# An antibody Fv against a YhcH/YjgK/YiaL family protein

The antibody covers a stretch of loops and strands, mixing acidic and hydrophobic side chains, on a YhcH/YjgK/YiaL family protein from Rikenellaceae. All structures and binding outcomes here come from computation rather than measurement.

Target sequence, possibly one domain of the protein: MKQAFELIASTDWTTMEPGIHELDGKDIYVNVMERELKQKPDAKLEIHNEYIDIQVLIRGEEESFGWSERRELKKPLGEFSVENDIQLFDDVPQTYYTMRPGQFTVLFPEDGHAPMVGEGTVRKIIVKVRK

Starting Fv: VH: EVQLVESGGGLVQPGGSLRLSCAASGFTIYNISIHWVRQAPGKGLEWVARILPALKLIRYADSVKGRFTISADTSKNTAYLQMNSLRAEDTAVYYCAKFKGSKFSSDEDVWGQGTLVTVSS VL: DIQMTQSPSSLSASVGDRVTITCRASQDLLDDGEDYLAWYQQKPGKAPKLLIYWGDTLQSGVPSRFSGSGSGTDFTLTISSLQPEDFATYYCQQQLFSPYTFGQGTKVEIK

Predicted complex (target, then binder):
């Protein structure tokens, strides 16, 4: 965890090559993303088991996240994928919150989250840290 | 306008060494990955190595680990492949390449023309 | 390592035919909504040329008769109406995790 924040803070992500970069094997890797944001109905809640997410908005106006406590999720959209460390849900998020450039959120296995909500295109990173 | 140019190929005996260069123009290599990909005569493409200078990220195919070293001199905008303990199976055309990384990026997929390495006694 | 298996290894077809080439990955290539798979065309004596990236996205300047489909582990390159200039070898490549492996190639010959 501390190593991940040090790498995030010491690196200029604004011009970094998009894609997946294995920073410490598969124990810490980053996905540098440029994506068009989506509307609330298209942003599904997801959970992870193996990895903690550190999501950082790098460029754009803002990004909103749907959030729900994992134990409250009732409508799975398939089985948990061990290979991809993900399960999606059709539940309506309990709340939404918003990040601006330079802000980050830490999402643990207990955090159901629906990322990428909003308008326009953003650059963001998702740093995966193995528990 | 973007371009990668390989150089340094040639004939070398088994056990010998050779250094390939990959000079980039039209873009800066500091924040992007340069890959080496090789193709033996009449064979398919084989990924060899990757360097991303900004993250000090270096990766190798198992077939070359311990024998090949990829590096970059960002002041010259050039990547290198130092090939040691060469074997006959290393005979190939060596390409350097930049892969396309985003739907929303203006970056381009770029390959050099290739440089031939022949390992023969 | 992620193994990439192409089928067929070669084919012959006539101008105007619809051609399909398949590529199977030994692991799921989907990450955060995108498939990390590219299709390349290579003509003799030339460097590979990108046709399709992220599984289904046509590279700028590539004719619309080329298309990519599939997701996860199974991918298809389709040429809707084969032209004489499409005589080449085609490769898939996964770009998810190192080593960034290529399929063995599919040689397309014009009858």
């Amino acid at each position: 965890m501390k190593q991940a924040f040090e790498l995030i803070a010491s690196t200029d992500w604004t011009t970094m090559e998009p894609g997946i970069h294995e920073l410490d094997g598969k124990d810490i890797y980053v996905n540098v993303m440029e994506r068009e944001l989506k509307q609330k109905p298209d942003a599904k809640l997801e959970i992870h088991n193996e990895y903690i997410d550190i999501q950082v908005l790098i460029r754009g106006e803002e990004e909103s996240f749907g959030w729900s406590e994992r134990r409250e999720l009732k409508k799975p959209l398939g089985e948990f994928s061990v290979e991809n460390d993900i399960q999606l849900f059709d539940d309506v998020p309990q709340t939404y919150y918003t990040m601006r450039p330079g802000q980050f959120t830490v999402l643990f296995p207990e955090d159901g989250h629906a990322p990428m909500v909003g308008e326009g295109t953003v650059r963001k990173i998702i740093v995966k840290v193995r528990k | 306008e973007v371009q990668l140019v390989e150089s340094g190929g040639g004939l070398v005996q088994p056990g010998g060494s050779l250094r390939l260069s990959c000079a980039a123009s039209g873009f800066t290599i500091y924040n992007i990955s340069i890959h080496w990909v090789r193709q033996a005569p009449g064979k398919g493409l084989e990924w060899v190595a990757r360097i991303l200078p900004a993250l000090k990220l270096i990766r190798y195919a198992d077939s070359v680990k311990g024998r090949f070293t990829i590096s970059a001199d960002t002041s010259k905008n050039t990547a290198y492949l130092q090939m040691n303990s060469l074997r006959a199976e290393d005979t190939a055309v060596y390409y350097c390449a930049k892969f396309k990384g985003s739907k929303f990026s203006s970056d381009e997929d770029v390959w050099g023309q290739g440089t031939l390495v022949t390992v023969s006694s | 390592d992620i193994q990439m298996t192409q089928s067929p290894s070669s084919l012959s077809a006539s101008v105007g035919d619809r051609v399909t080439i398949t590529c199977r990955a030994s692991q799921d290539l989907l990450d955060d909504g995108e498939d990390y798979l590219a299709w390349y065309q290579q003509k003799p004596g030339k460097a590979p040329k990108l046709l399709i990236y992220w599984g289904d996205t046509l590279q700028s300047g590539v004719p619309s008769r080329f298309s990519g489909s599939g997701s996860g582990t199974d991918f298809t390159l389709t040429i809707s109406s084969l032209q004489p200039e499409d005589f080449a070898t085609y490769y898939c490549q996964q770009q998810l995790f190192s080593p960034y492996t290529f399929g063995q190639g599919t040689k397309v010959e014009i009858k």

Antibody residues are marked HC (heavy chain) or LC (light chain) and numbered sequentially along each chain; unmarked residues are the target's. Initially, the HC covers the Thr15 to Pro18 loop and His21, the LC reaches Ile20, Glu83 and Asn84, and both meet Glu22 and Arg35.

## 1. LC Tyr36 to Trp, LC Phe97 to Trp

With LC Tyr36 and LC Phe97 both changed to Trp, the candidate ranks higher than the starting design. LC Trp97 keeps the old ring's packing on Ile20, Glu22 and Lys26 and adds Tyr29, while LC position 36 shifts from Ile20 to Gly19. Larger rings may cover this surface more fully, though neither is tested alone. Both are carried forward.

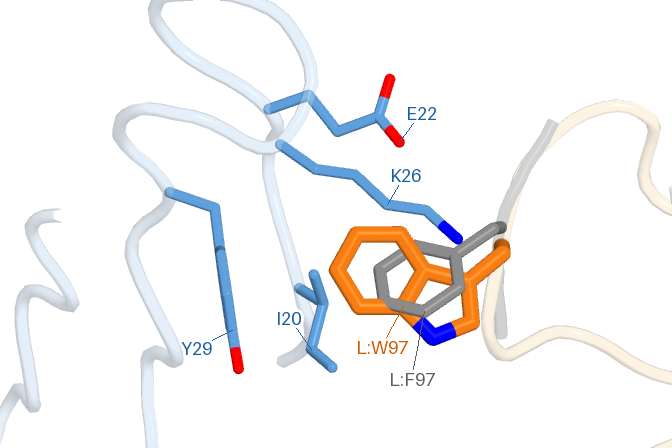
LC Phe97 to Trp beside Ile20, Glu22, Lys26 and Tyr29, with the old side chain gray, the new one orange and the target blue. In every panel, a dashed line is a polar contact in that particular model; the discussion ignores those that don't recur across predictions.

## 2. HC Phe104 to Arg, LC Gln27 to Arg

Changing HC Phe104 and LC Gln27 to Arg makes predicted binding far weaker than for the best design so far. HC Phe104 had rested on Glu34, Arg35, Glu36 and Thr121, and LC Gln27 on Glu83. The candidate cannot be placed reliably, so repulsion between HC Arg104 and Arg35 is only a possible explanation.

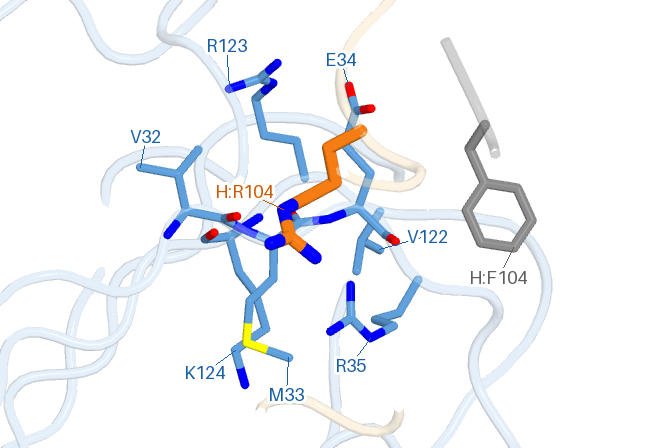
HC Phe104 to Arg, overlaid on the earlier pose near Glu34, Arg35, Arg123 and Lys124.

## 3. LC Asp31 to Met

Changing LC Asp31 to Met gives a better predicted binder. In CDR-L1, a hydrogen bond to the target's Asn31 gives way to packing on Ile20, which LC Trp36 now also touches. A longer, uncharged side chain probably suits this hydrophobic neighbor better than a carboxylate does. The change is kept.

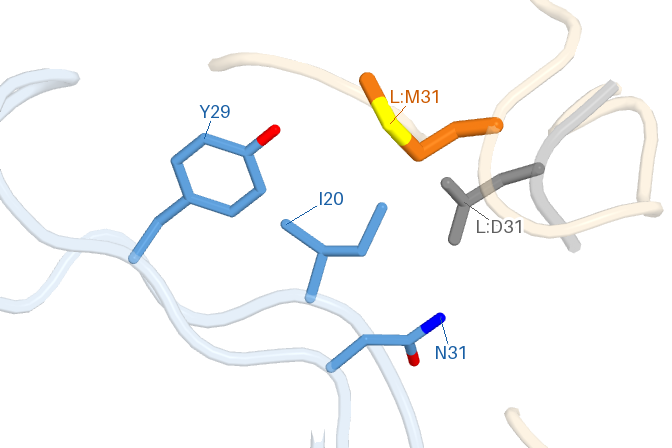
LC Asp31 to Met beside the target's Ile20, Tyr29 and Asn31.

## 4. HC Ser105 to Gln, HC Asp107 to Gly, LC Leu30 to Glu

Together, HC Ser105 to Gln, HC Asp107 to Gly and LC Leu30 to Glu leave the ranking about the same. HC Gln105 makes fuller contact with Glu34, but HC Gly107 gives up a faint touch on Pro18, and LC position 30 loses its backbone hydrogen bond to Asn84. These effects may be small or may cancel, and none is retained.

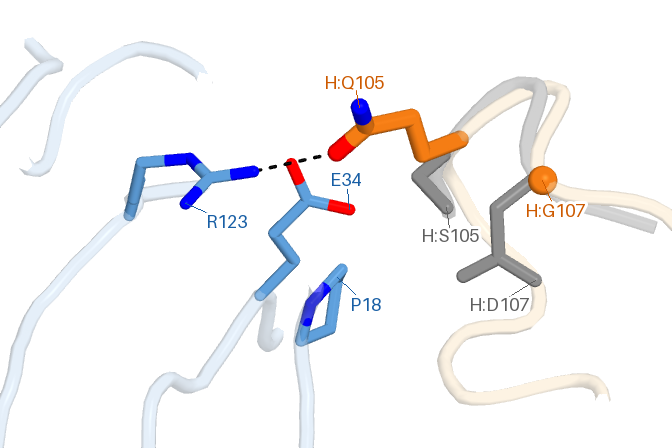
HC Ser105 to Gln and HC Asp107 to Gly, with Pro18, Glu34 and Arg123.

## 5. HC Gly101 to Ile, LC Ser98 to Gln

With HC Gly101 changed to Ile and LC Ser98 to Gln, predicted binding is essentially unchanged. HC Ile101 rests on Pro18, which glycine only grazed. However, LC Gln98 loses the serine's hydrogen bonds to Glu22, and the salt bridge from HC Arg50 to Glu17 disappears. The losses may offset the packing, and the candidate is set aside.

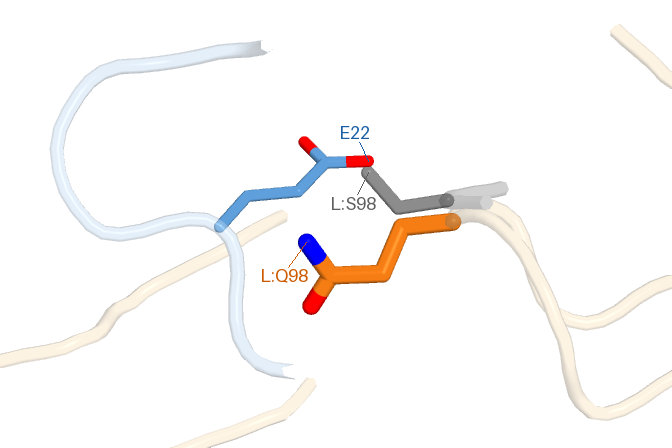
LC Ser98 to Gln beside Glu22.

## 6. HC Arg50 to Ser, HC Leu52 to Phe, HC Leu55 to Ile

The candidate with HC Arg50 to Ser, HC Leu52 to Phe and HC Leu55 to Ile ranks far lower. In CDR-H2, the arginine had bonded to Glu17 and His21, while both leucines covered Met16 and His21. No dependable arrangement emerges. Removing polar anchors while reshaping a hydrophobic patch may disturb too much at once.

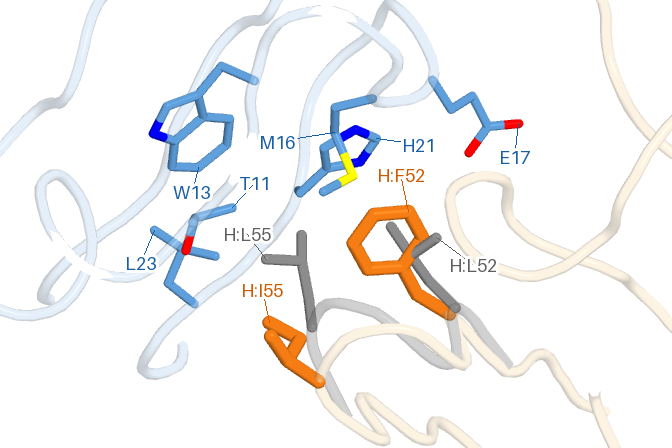
HC Leu52 to Phe and HC Leu55 to Ile, overlaid on the earlier pose near Met16, His21 and Leu23.

## 7. HC Ser33 to Arg, HC Asp107 to Met, LC Trp97 to Asn

Combining HC Ser33 to Arg, HC Asp107 to Met and LC Trp97 to Asn yields a much poorer predicted binder, with an uncertain position on the target. HC Ser33 had hydrogen-bonded to Glu17, where arginine may be too bulky despite its complementary charge. Asparagine also offers little of LC Trp97's broad packing surface. HC Asp107 had only brushed Pro18.

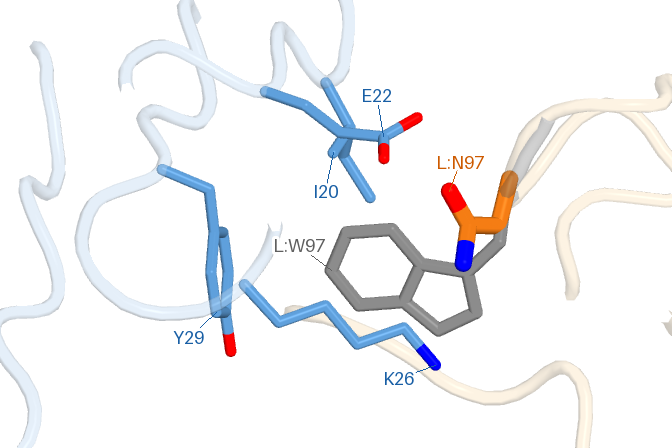
LC Trp97 to Asn, overlaid on the earlier pose with Ile20, Glu22, Lys26 and Tyr29.

## 8. HC Ser33 to Thr, HC Arg59 to Phe

After changing HC Ser33 to Thr and HC Arg59 to Phe, the candidate ranks about level and is not adopted. Threonine keeps a hydroxyl and preserves the bonds to Glu17. HC Phe59 loses the arginine's hydrogen bond to the Glu22 backbone, while HC Arg50 leaves Glu17 and His21 to pair with Glu22, perhaps compensating.

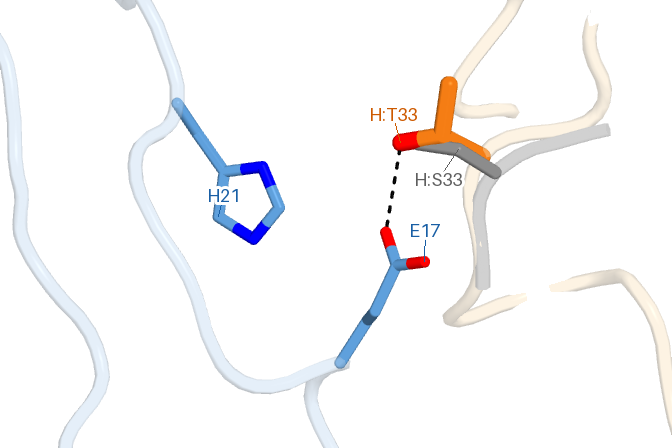
HC Ser33 to Thr beside Glu17 and His21.

## 9. HC Ser33 to Lys, LC Trp97 to Leu

With HC Ser33 to Lys and LC Trp97 to Leu, the candidate is expected to be a far weaker binder. HC Lys33 reaches Ile20 and His21 but keeps only the backbone bond to Glu17. LC Leu97 touches Glu22 alone, losing Ile20, Lys26 and Tyr29. HC Arg50 shifts as in candidate 8, where the ranking held, so the lost hydroxyl or ring is a likelier cause.

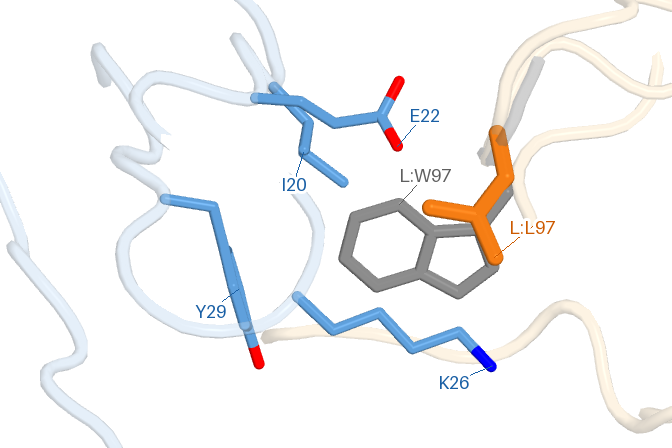
LC Trp97 to Leu, with Ile20, Glu22, Lys26 and Tyr29.

## 10. HC Ile32 to Leu, HC Asp107 to Gly, LC Leu96 to Ile

Changing HC Ile32 to Leu, HC Asp107 to Gly and LC Leu96 to Ile makes little difference to predicted binding. The swapped isomers still lie against Glu17 and Ile20, respectively, and only a marginal Pro18 contact is lost. Exact branching seems unimportant here, and the best design so far stands.

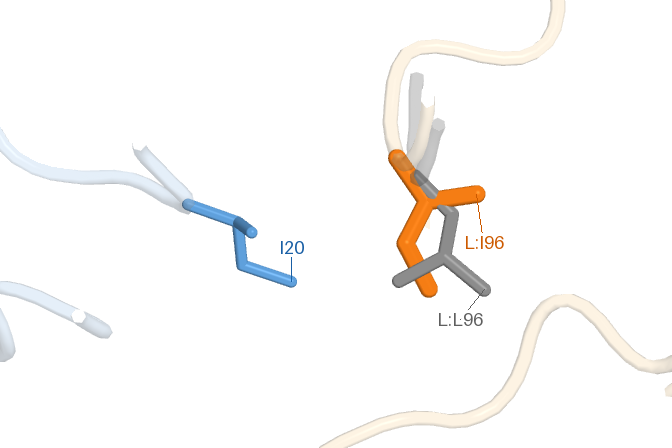
LC Leu96 to Ile beside Ile20.

## 11. LC Met31 to Gln, LC Trp97 to Phe

With LC Met31 to Gln and LC Trp97 to Phe, the candidate is a comparable predicted binder. LC Gln31 keeps the Ile20 contact and adds packing and a hydrogen bond with Tyr29. LC Phe97 covers the same residues as tryptophan, suggesting that either ring can serve in this setting. Neither change is carried forward.

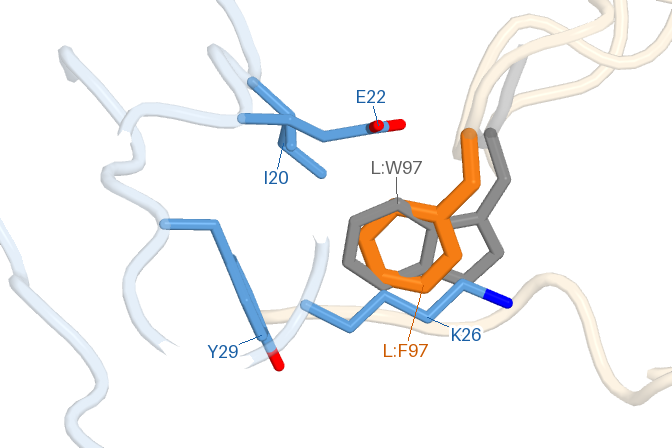
LC Trp97 to Phe amid Ile20, Glu22, Lys26 and Tyr29.

## 12. HC Asn31 to Ser, HC Phe104 to Gln, LC Leu30 to Val

The combination of HC Asn31 to Ser, HC Phe104 to Gln and LC Leu30 to Val ranks about the same and is set aside. HC Ser31 keeps most of the asparagine's contacts with Thr15, Met16 and Glu17. HC Gln104 touches Glu34 but loses Arg35, and LC Val30 loses the backbone bond to Asn84. The HC Phe104 ring thus appears dispensable.

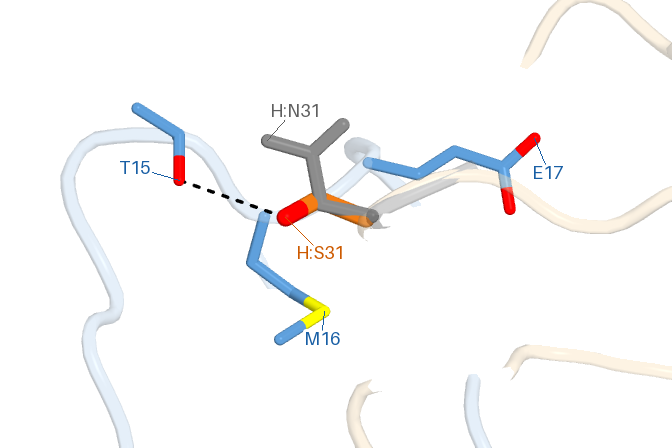
HC Asn31 to Ser beside Thr15, Met16 and Glu17.

## 13. HC Ala54 to Leu

Changing HC Ala54 to Leu weakens predicted binding, so alanine stays. Both side chains rest on Met16, but with leucine present, HC Asn31 no longer does. The extra bulk gains no new partner and may crowd a spot that a methyl group already fills.

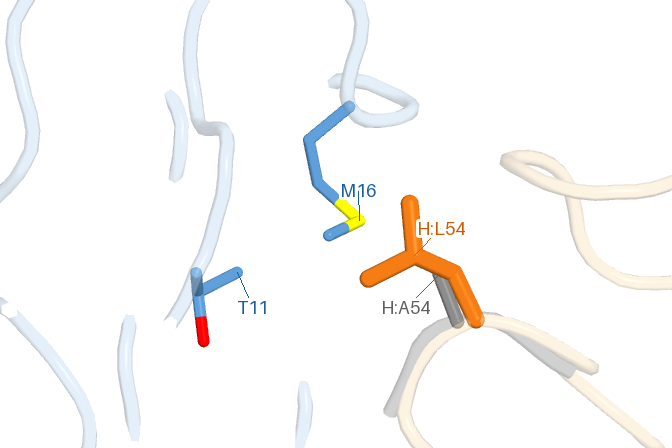
HC Ala54 to Leu near Thr11 and Met16.

## 14. HC Gly101 to Phe, HC Phe104 to Ser, LC Ser98 to Thr

With HC Gly101 to Phe, HC Phe104 to Ser and LC Ser98 to Thr, the candidate is expected to be a stronger binder. In CDR-H3, HC Phe101 spreads over Glu17, Pro18 and Gly19, while HC Ser104 largely withdraws from Glu34 and Arg35. LC Thr98 preserves the bonds to Glu22. LC Asp32 gains a backbone bond to Arg35, and HC Arg50 loses its Glu17 salt bridge. Aromatic rings pack well against proline, a plausible source of the gain, but no change is isolated. All three are kept.

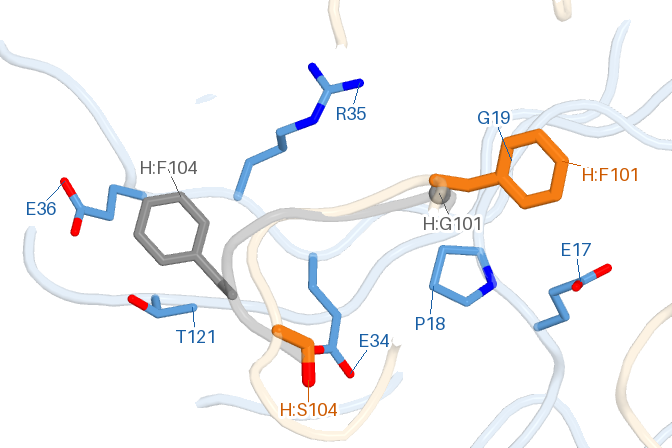
HC Gly101 to Phe and HC Phe104 to Ser, with Glu17, Pro18, Gly19, Glu34 and Arg35.

## 15. HC Arg50 to Lys, HC Phe101 to Tyr

Changing HC Arg50 to Lys and HC Phe101 to Tyr leaves predicted binding much as it was. HC Tyr101 covers the same loop residues, while HC Lys50 loses the hydrogen bond to His21, which therefore seems inessential. The best design so far remains.

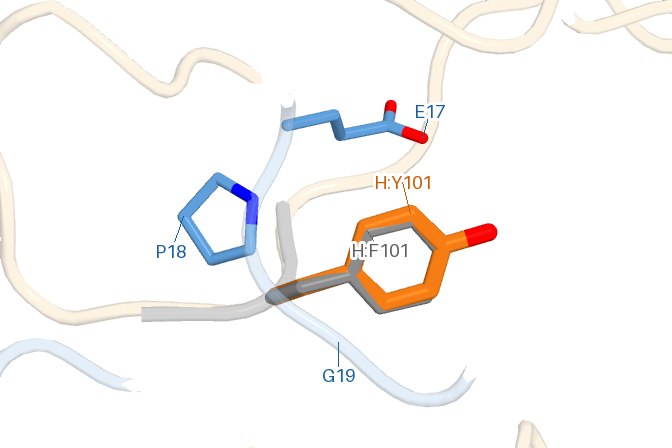
HC Phe101 to Tyr beside Glu17, Pro18 and Gly19.

## 16. HC Phe101 to Glu, LC Gln27 to Asp, LC Trp97 to Tyr

Together, HC Phe101 to Glu, LC Gln27 to Asp and LC Trp97 to Tyr make the candidate rank far lower. No reliable complex is predicted. The new acids replace residues that rested on Glu17 and Glu83, so repulsion is plausible, as is lost packing on Pro18. LC Tyr97 remains aromatic, but its effect cannot be separated.

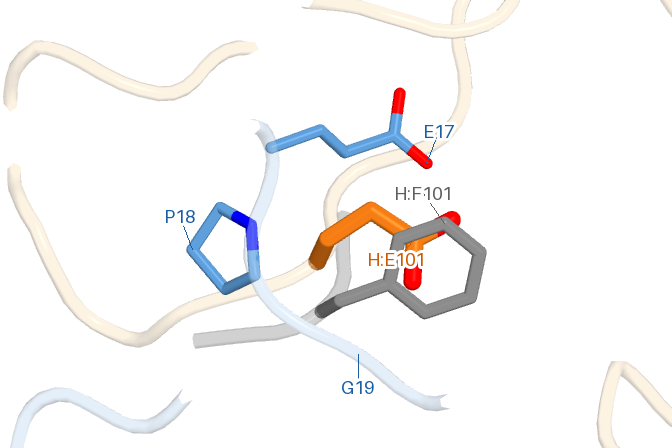
HC Phe101 to Glu, overlaid on the earlier pose with Glu17, Pro18 and Gly19.

## The final design

Candidate 14 is the best overall, ranking far higher than the start, with a confidently modelled interface. It carries HC Phe101, HC Ser104, LC Met31, LC Trp36, LC Trp97 and LC Thr98.

Final Fv: VH: EVQLVESGGGLVQPGGSLRLSCAASGFTIYNISIHWVRQAPGKGLEWVARILPALKLIRYADSVKGRFTISADTSKNTAYLQMNSLRAEDTAVYYCAKFKFSKSSSDEDVWGQGTLVTVSS VL: DIQMTQSPSSLSASVGDRVTITCRASQDLLMDGEDWLAWYQQKPGKAPKLLIYWGDTLQSGVPSRFSGSGSGTDFTLTISSLQPEDFATYYCQQQLWTPYTFGQGTKVEIK

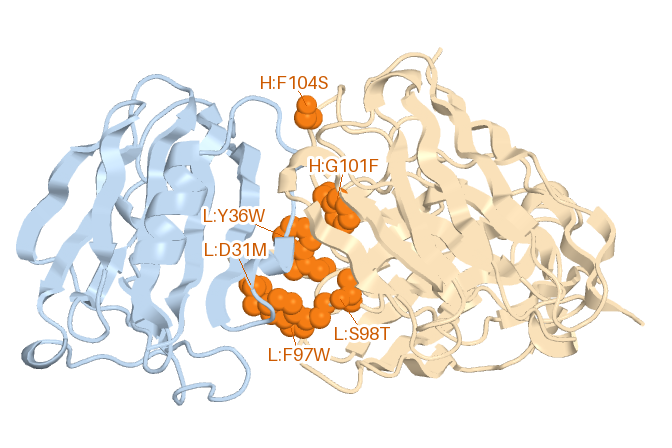
The final complex, with the target pale blue, the binder pale orange and the changed side chains as orange spheres.

## What this target wants

The predictions favor broad packing from Pro18 to Ile20 and on to Tyr29: Phe or Tyr at HC 101, Trp at LC 36, Trp or Phe at LC 97, and a long, uncharged side chain at LC 31. Small hydroxyl residues suit HC 33 and LC 98, where they bond to Glu17 and Glu22. Around Met16 and His21, the favored design keeps HC Leu52, HC Leu55 and the small HC Ala54.

The clearest thing to avoid is leucine's extra bulk at HC 54. Long basic residues at HC 33, Arg at HC 104, Glu at HC 101, charges at LC 27, nonaromatic residues at LC 97 and extensive remodelling of CDR-H2 also accompany much weaker predicted binding, though each is seen only in combined changes.